User: The target is an AfsR/SARP family transcriptional regulator from Pseudarthrobacter.

Target sequence: MAVDFHILQHSLTYADGEPVPLEELRTGELLPGWYEDWVIDEQERFRQLRVIALDRAAERALAAGDAEIAETAAMAAINLEPLRESSMILLVRAELAAGNINGAQRSYRRFRSLWQDTFDQEPSFQLGQLMRSELRSRVAALAAS

Starting minibinder: DLEFMAKMKAKPKTKFKKLEKEIDDLEDDDDLPEIAKLIKILFKKIQKLADENPKKFTKMIVELDDIIQLLKVLVEEEKEERKKEKN

Structure prediction before any mutation:
């Protein structure tokens, strides 16, 4: 019990030189099944920290050229926070880096649809610009063929 | 040999004709008109390859289809954004 809590706490603060504790970040839950108000508040804080740690893992994996790890980490962040645009940008970047343009298009469409259904607004300009940049790059590459 | 080659060309040429219709349906007032112009130029360039280099033709048709599907998503987004601004 205490060891499991310590392991979960450590998973949020892994150093740049340490291996990413991806499985702990993906599946770790603080005191599951507890219903007290102070526990619920701590569970929410812990979940938010997990999402940040998963984003960091995705960003690090992209810099290392590990598109599969980046997809896994970003997808885990999206599963925790489906409307977090920064995590979706990382997922789309990972899918594009892997050459999976169909996956990137599906992820973009789903996020945009969920955002519009929830807020009746468009998502921020950044995700759209990422997709437009990819379009321009692919057109240029085809033209150079 | 010739029947096999014709079958291979026919499938990419069918895809090519479908893409031609999709390209013709692109609206002039889209926010990405410069990309639509480039796609139309590339389409004509690819068309010349059908007899000269069938393998390159097939590869470029697949790549062009990916580009057109991505463009359609972005054009749809722009139309929805304009609709909401008027409400």
């Amino acid at each position: 019990m205490a060891v499991d809590f310590h392991i979960l706490q450590h998973s949020l603060t892994y150093a740049d030189g340490e291996p990413v504790p991806l499985e702990e970040l993906r599946t770790g839950e603080l005191l599951p099944g507890w219903y007290e108000d102070w526990v619920i508040d701590e569970q929410e804080r812990f979940r938010q920290l997990r999402v940040i740690a998963l984003d960091r893992a995705a960003e690090r994996a992209l810099a290392a050229g590990d598109a599969e790890i980046a997809e896994t980490a970003a997808m885990a962040a999206i599963n925790l926070e489906p409307l977090r645009e920064s995590s979706m940008i990382l997922l789309v970047r990972a899918e594009l880096a892997a050459g999976n343009i169909n996956g990137a298009q599906r992820s973009y469409r789903r996020f945009r649809s969920l955002w519009q259904d929830t807020f009746d607004q468009e998502p921020s300009f950044q995700l759209g610009q990422l997709m437009r940049s990819e379009l321009r790059s692919r057109v240029a590459a085809l033209a150079a063929s | 040999d010739l029947e096999f080659m014709a079958k291979m060309k026919a499938k990419p040429k069918t895809k090519f004709k479908k893409l031609e219709k999709e390209i013709d349906d692109l609206e002039d007032d889209d926010d990405l008109p410069e990309i639509a112009k480039l796609i139309k130029i590339l389409f004509k360039k690819i068309q010349k390859l059908a007899d000269e280099n069938p393998k390159k033709f097939t590869k470029m048709i697949v790549e062009l289809d990916d580009i057109i599907q991505l463009l359609k998503v972005l054009v749809e987004e722009e139309k929805e954004e304009r609709k909401k601004e008027k409400n």

Advisor: All structures and binding changes here are computed predictions, not measurements.

User: The first trial edits binder Lys45 to Arg in helix 2, where the lysine hydrogen-bonds to the backbone of target Ala143. What does that do to affinity?

Advisor: It leaves predicted affinity about the same, so the starting design remains the incumbent, the best so far. Arginine keeps that bond and adds one to the backbone of target Ser145, perhaps too exposed to water to matter.

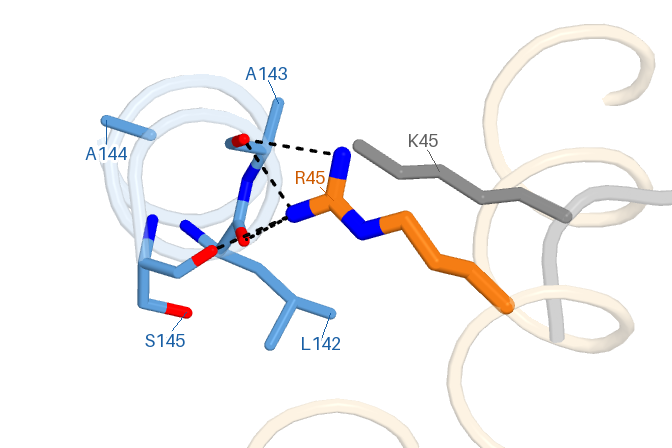
Binder Lys45 to Arg, with the old side chain gray, the new one orange and target Leu142 through Ser145 blue. In every panel, a dashed line is a polar contact in that particular model; a bond that most other predictions lack is treated as absent in the text.

User: Binder Asp51 sits in a loop, with no steady target contact. Does Asp51 to Ser sacrifice binding strength?

Advisor: No, predicted strength is preserved, and the incumbent stays. Serine makes no lasting contact either, which probably explains the tie.

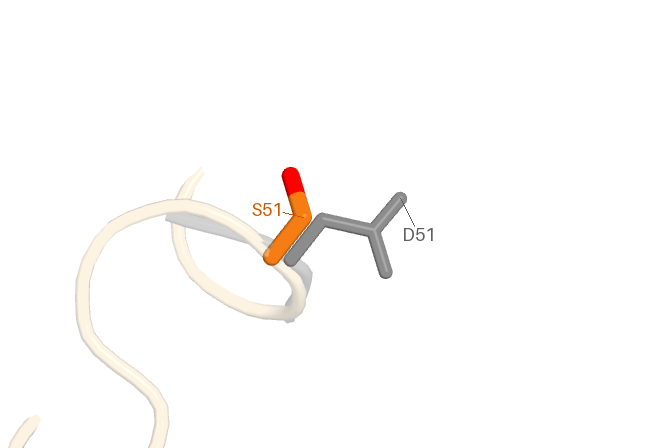
Binder Asp51 to Ser, with the old binder overlaid on the new pose and no target residue nearby.

User: Binder Lys84, in helix 3, grazes target Gln116 and Glu122. Does Lys84 to Leu do anything to binding at all?

Advisor: Not really; it is predicted to be neutral and is not kept. Leucine rests against target Glu122, but a charged partner likely offers a hydrophobic side chain little.

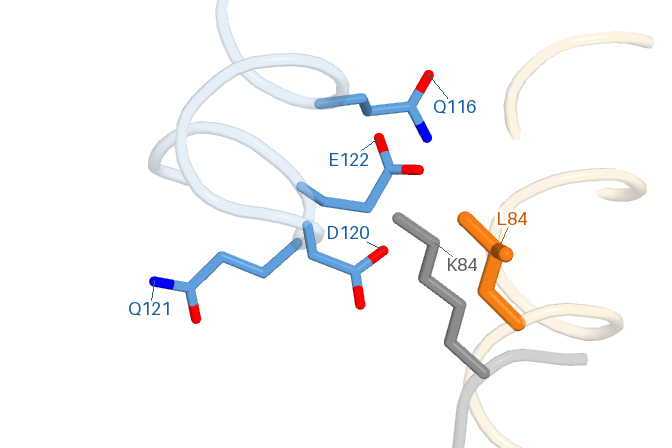
Binder Lys84 to Leu, near target Gln116 and Glu122.

User: Binder Leu70, in helix 3, lies against target Glu134 and Leu135. Say whether Leu70 to Asn raises binding.

Advisor: It does in the prediction, making a new incumbent. Asparagine meets target Ile101 and the pose shifts. Binder Asp31, Glu34 and Ile39 gain contacts with target Arg132, Arg136 and Val139 respectively, while some packing elsewhere is lost. The benefit may come from this repositioning more than from asparagine itself.

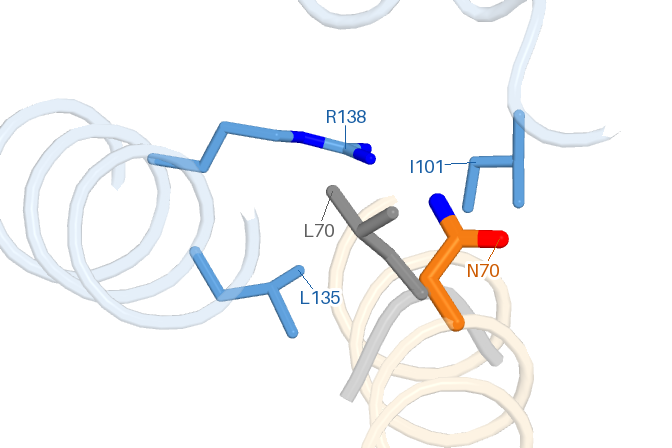
Binder Leu70 to Asn, overlaid on the new pose, with target Ile101, Leu135 and Arg138.

User: One helical turn along, binder Leu74 touches target Gly128, Met131, Arg132 and Leu135. Does Leu74 to Asn give better affinity than the incumbent has?

Advisor: No, predicted affinity is poorer, so leucine stays. Asparagine touches target Met131 and hydrogen-bonds to Arg132, which apparently cannot repay the lost nonpolar packing in this setting.

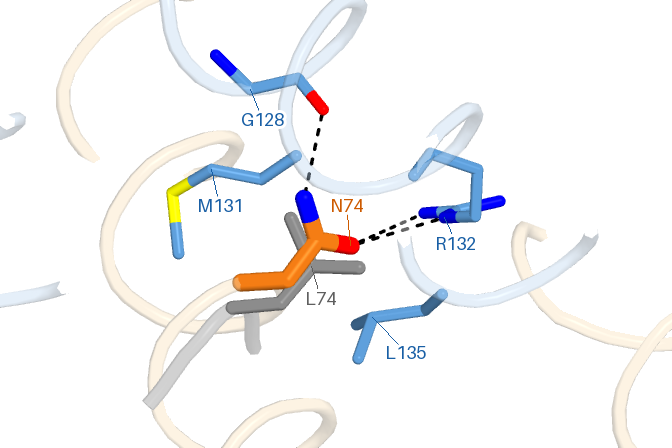
Binder Leu74 to Asn, with target Gly128, Met131, Arg132 and Leu135.

User: Binder loop residue Leu32 brushes target Arg132. In helix 3, Asp66 forms a salt bridge with target Arg138, and Ile67 touches target Arg138 and Val139. What happens with Leu32 to Gln, Asp66 to Tyr and Ile67 to Trp together?

Advisor: Predicted binding deteriorates sharply, and all three are dropped. Glutamine has no steady contact, tyrosine trades the salt bridge for target Ile101, and tryptophan reaches toward target Leu96, Ile101 and Met131. The pose shifts, possibly to fit the bulky rings, but no single edit can be blamed.

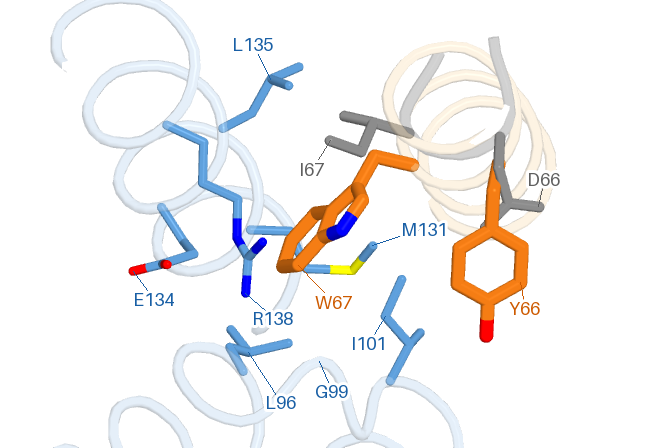
Binder Ile67 to Trp and Asp66 to Tyr, overlaid on the new pose, with target Leu96, Ile101, Met131 and Arg138.

User: Binder Lys84 now sits near target Arg112, another positive charge. What does Lys84 to Arg do to affinity?

Advisor: It raises predicted affinity and joins the incumbent. The like charges remain close, but arginine also lies against target Arg112. Flat guanidinium groups can stack despite their charge, which may explain the gain.

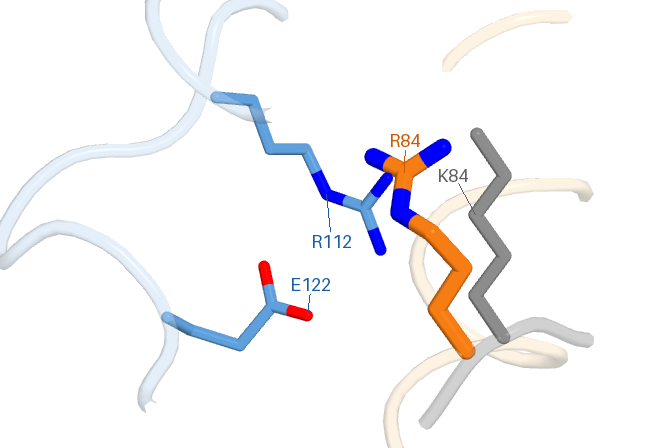
Binder Lys84 to Arg, with target Arg112 and Glu122.

User: Binder Glu78, in helix 3, forms a salt bridge with target Arg132. Does Glu78 to Gln sacrifice binding strength?

Advisor: No, modelled strength holds, and the incumbent stays. Glutamine hydrogen-bonds to the same arginine, seemingly an adequate substitute, although binder Glu81 loses its bond to the backbone of target Leu127.

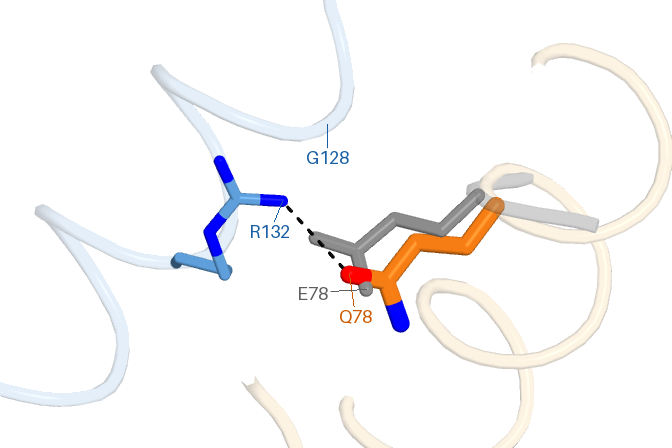
Binder Glu78 to Gln, with target Gly128 and Arg132.

User: Along binder helix 3, Asn70 touches target Ile101 and Leu135, Val73 touches target Ile101 and Met131, and Leu74 touches target Gly128, Met131, Arg132 and Leu135. Does combining Asn70 to Leu, Val73 to Phe and Leu74 to Asn do anything to binding?

Advisor: Yes, it strengthens predicted binding, and all three enter the incumbent. Leucine covers target Ile101, Met131, Glu134 and Leu135, phenylalanine adds target Gln105, and asparagine bonds to the backbone of target Gly128.

Leu70 and Asn74 each lose their earlier single comparisons, so these binder positions appear to depend on their surroundings. Perhaps restored packing at 70 lets a polar residue work at 74.

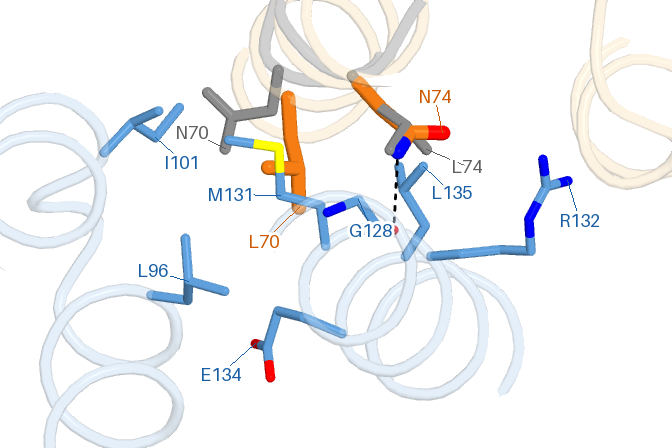
Binder Asn70 to Leu and Leu74 to Asn, with target Ile101, Gly128, Met131 and Leu135.

User: Binder Leu38, in helix 2, only skims target Val139. Say whether Leu38 to Pro raises binding.

Advisor: It doesn't; predicted binding falls steeply, and the edit is discarded. Proline does contact target Val139, but binder Asn74 loses its bond to target Gly128. Lacking a backbone amide hydrogen, proline probably disturbs the helix.

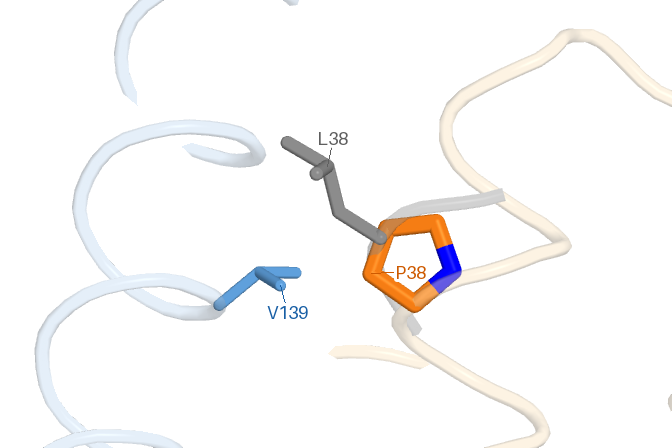
Binder Leu38 to Pro, with target Val139.

User: Binder Asn74 bonds to the backbone of target Gly128 and touches target Met131 and Leu135. Does Asn74 to Asp give better affinity than the incumbent has?

Advisor: No, computed affinity is far poorer, so asparagine stays. Aspartate exchanges those contacts for a salt bridge with target Arg132. It cannot donate a side-chain hydrogen bond, and its charge is probably costly beside this nonpolar patch.

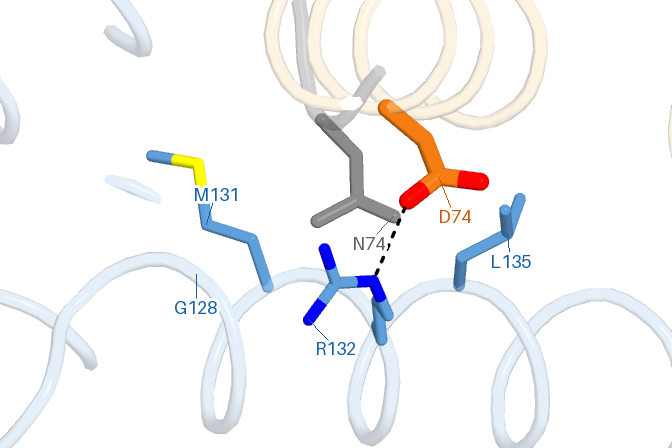
Binder Asn74 to Asp, with target Gly128, Met131, Arg132 and Leu135.

User: Binder Pro33, in a loop, leans on target Arg132. What happens to binding with Pro33 to Trp?

Advisor: Binding is expected to deteriorate, so proline stays. Tryptophan finds no steady partner, and despite new contacts nearby, binder Ile35 and Ile39 both leave target Val139. Proline's rigidity may help position the helix that follows.

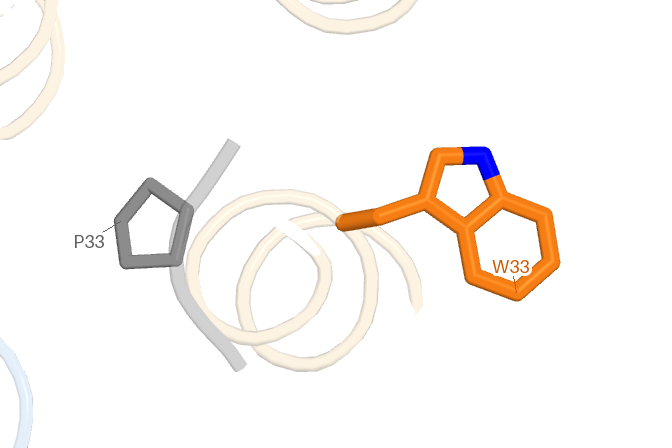
Binder Pro33 to Trp, overlaid on the new pose, with no target residue nearby.

User: Binder Glu77, in helix 3, forms a salt bridge with target Arg109 and touches target Leu127 and Met131. What does Glu77 to Met do to affinity?

Advisor: It reduces predicted affinity and is not kept. Methionine contacts target Tyr108, Gly128 and Met131, but that packing likely cannot replace the charge pairing.

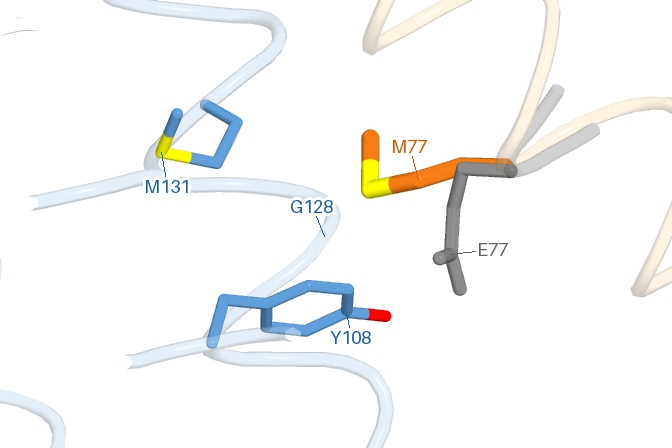
Binder Glu77 to Met, overlaid on the new pose, with target Tyr108, Gly128 and Met131.

User: Binder Glu81, in helix 3, touches target Gln126 and hydrogen-bonds to the target backbone at Leu127 and Gly128. Does Glu81 to His sacrifice binding strength?

Advisor: No, predicted strength is preserved, and the incumbent stays. Histidine keeps only the contact with target Gln126, suggesting that the backbone bonds are dispensable or offset by changes elsewhere.

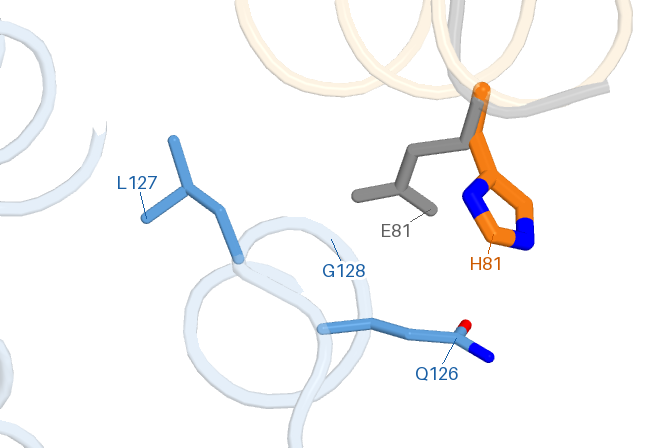
Binder Glu81 to His, with target Gln126, Leu127 and Gly128.

User: Binder Asn74 and Glu81 both bond to the target backbone around Gly128, while binder Glu78 pairs with target Arg132. Do Asn74 to Leu, Glu78 to Gln and Glu81 to Lys together do anything to binding?

Advisor: Not really; the set is neutral in the prediction and is not adopted. Leucine sits against target Gly128, Met131 and Arg132, glutamine bonds to target Arg132, and lysine to target Gln126. Binder Asp31 gains salt bridges with target Arg132 and Arg136, so gains and losses may cancel.

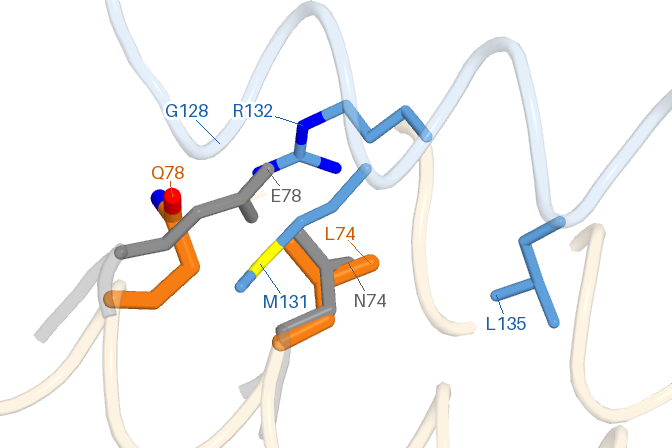
Binder Asn74 to Leu and Glu78 to Gln, with target Gly128, Met131, Arg132 and Leu135.

User: Binder Phe73 touches target Ile101, Gln105 and Met131. Say whether Phe73 to Leu raises binding.

Advisor: It doesn't; modelled binding is flat, and phenylalanine stays. Leucine retains only target Ile101, so the ring's extra reach seems to contribute little.

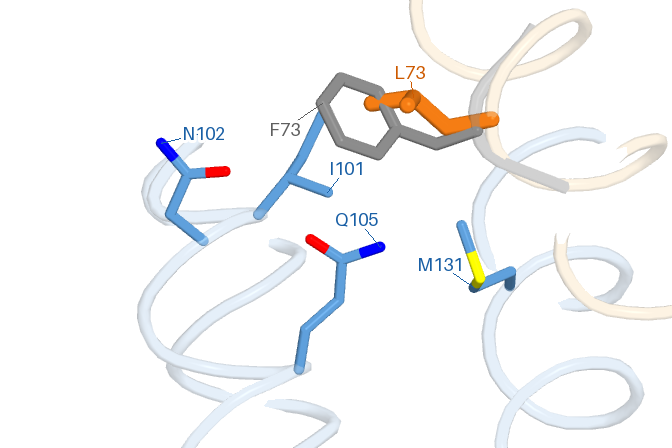
Binder Phe73 to Leu, with target Ile101, Asn102, Gln105 and Met131.

User: Binder Glu81 still engages target Gln126, Leu127 and Gly128. Does Glu81 to Pro give better affinity than the incumbent has?

Advisor: No, predicted affinity is much poorer, and glutamate stays. Proline makes no lasting target contact. Since histidine loses the backbone bonds without penalty, distortion of helix 3 is the likelier cause.

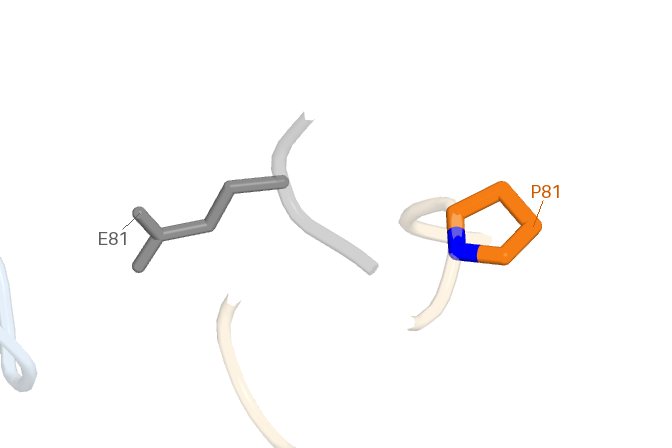
Binder Glu81 to Pro, overlaid on the new pose, with no target residue nearby.

User: In the incumbent, binder Lys45 hardly reaches target Ala143. What happens to binding with Lys45 to Arg here?

Advisor: Binding is expected to stay level, so lysine remains. Arginine holds no steady contact, consistent with a position at the interface's edge.

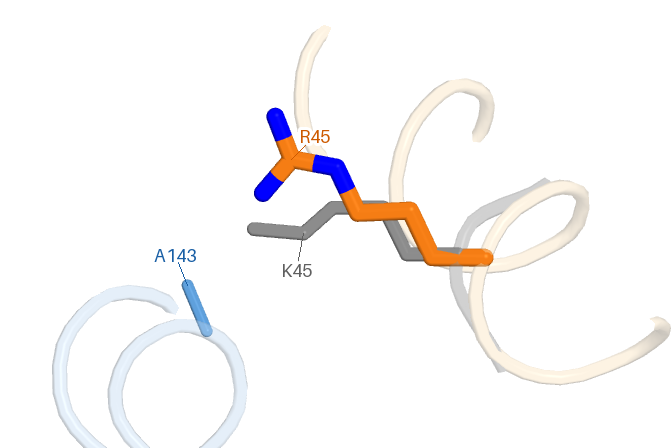
Binder Lys45 to Arg, with target Ala143.

User: Binder Pro33 still rests on target Arg132. What does Pro33 to Gln do to affinity?

Advisor: It greatly reduces predicted affinity and is rejected. Glutamine has no stable partner, binder Ile35 and Ile39 leave target Val139, and binder Asn74 loses its bond to target Gly128. New salt bridges from binder Asp29 and Asp31 apparently cannot compensate. Two dissimilar replacements faring poorly suggest that proline's shape matters.

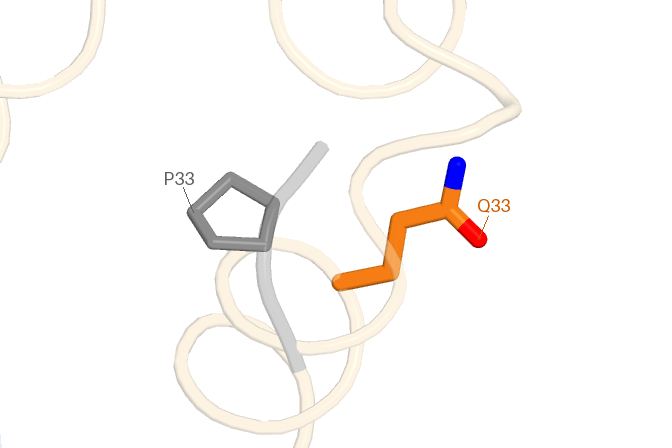
Binder Pro33 to Gln, overlaid on the new pose, with no target residue nearby.

User: Which design is best overall?

Advisor: The incumbent, which is predicted to bind far better than the start. It carries Val73 to Phe, Leu74 to Asn and Lys84 to Arg, with position 70 back at leucine.

Final sequence: DLEFMAKMKAKPKTKFKKLEKEIDDLEDDDDLPEIAKLIKILFKKIQKLADENPKKFTKMIVELDDIIQLLKFNVEEEKEERKREKN

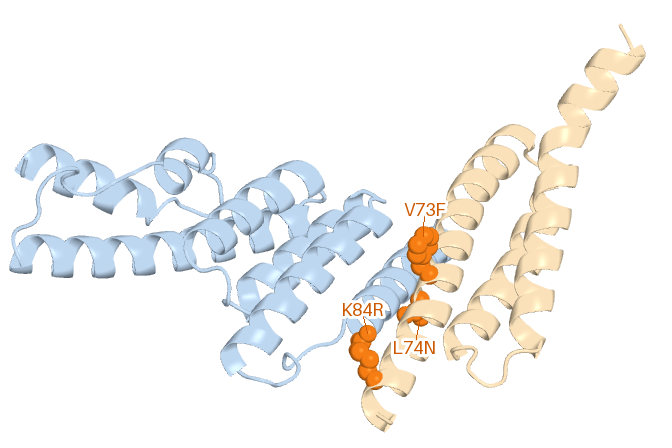
The final complex, with the target pale blue, the binder pale orange and side chains that differ from the start as orange spheres.

User: What does this target want from a binder?

Advisor: The predictions favor a hydrophobic face along the target helix bearing Met131, Leu135, Val139 and Leu142. Binder Ile35, Ile39 and Leu42 supply it from helix 2, and Met60, Leu64, Ile67, Leu70 and Leu71 from helix 3, though most are not tested individually. At binder position 73, either phenylalanine or leucine serves against target Ile101.

Binder position 74 favors an uncharged residue, with asparagine's value depending on its neighbors. Farther along, the predictions favor glutamate at 77 facing target Arg109 and arginine at 84 against target Arg112. Position 78 accepts glutamate or glutamine, and 81 accepts glutamate or histidine.

They disfavor replacing binder Pro33, putting proline at helical positions 38 or 81, aspartate at 74, and the combination containing bulky rings at 66 and 67. Extra salt bridges do not rescue predicted binding in the designs that lose established packing and appear to strain the backbone.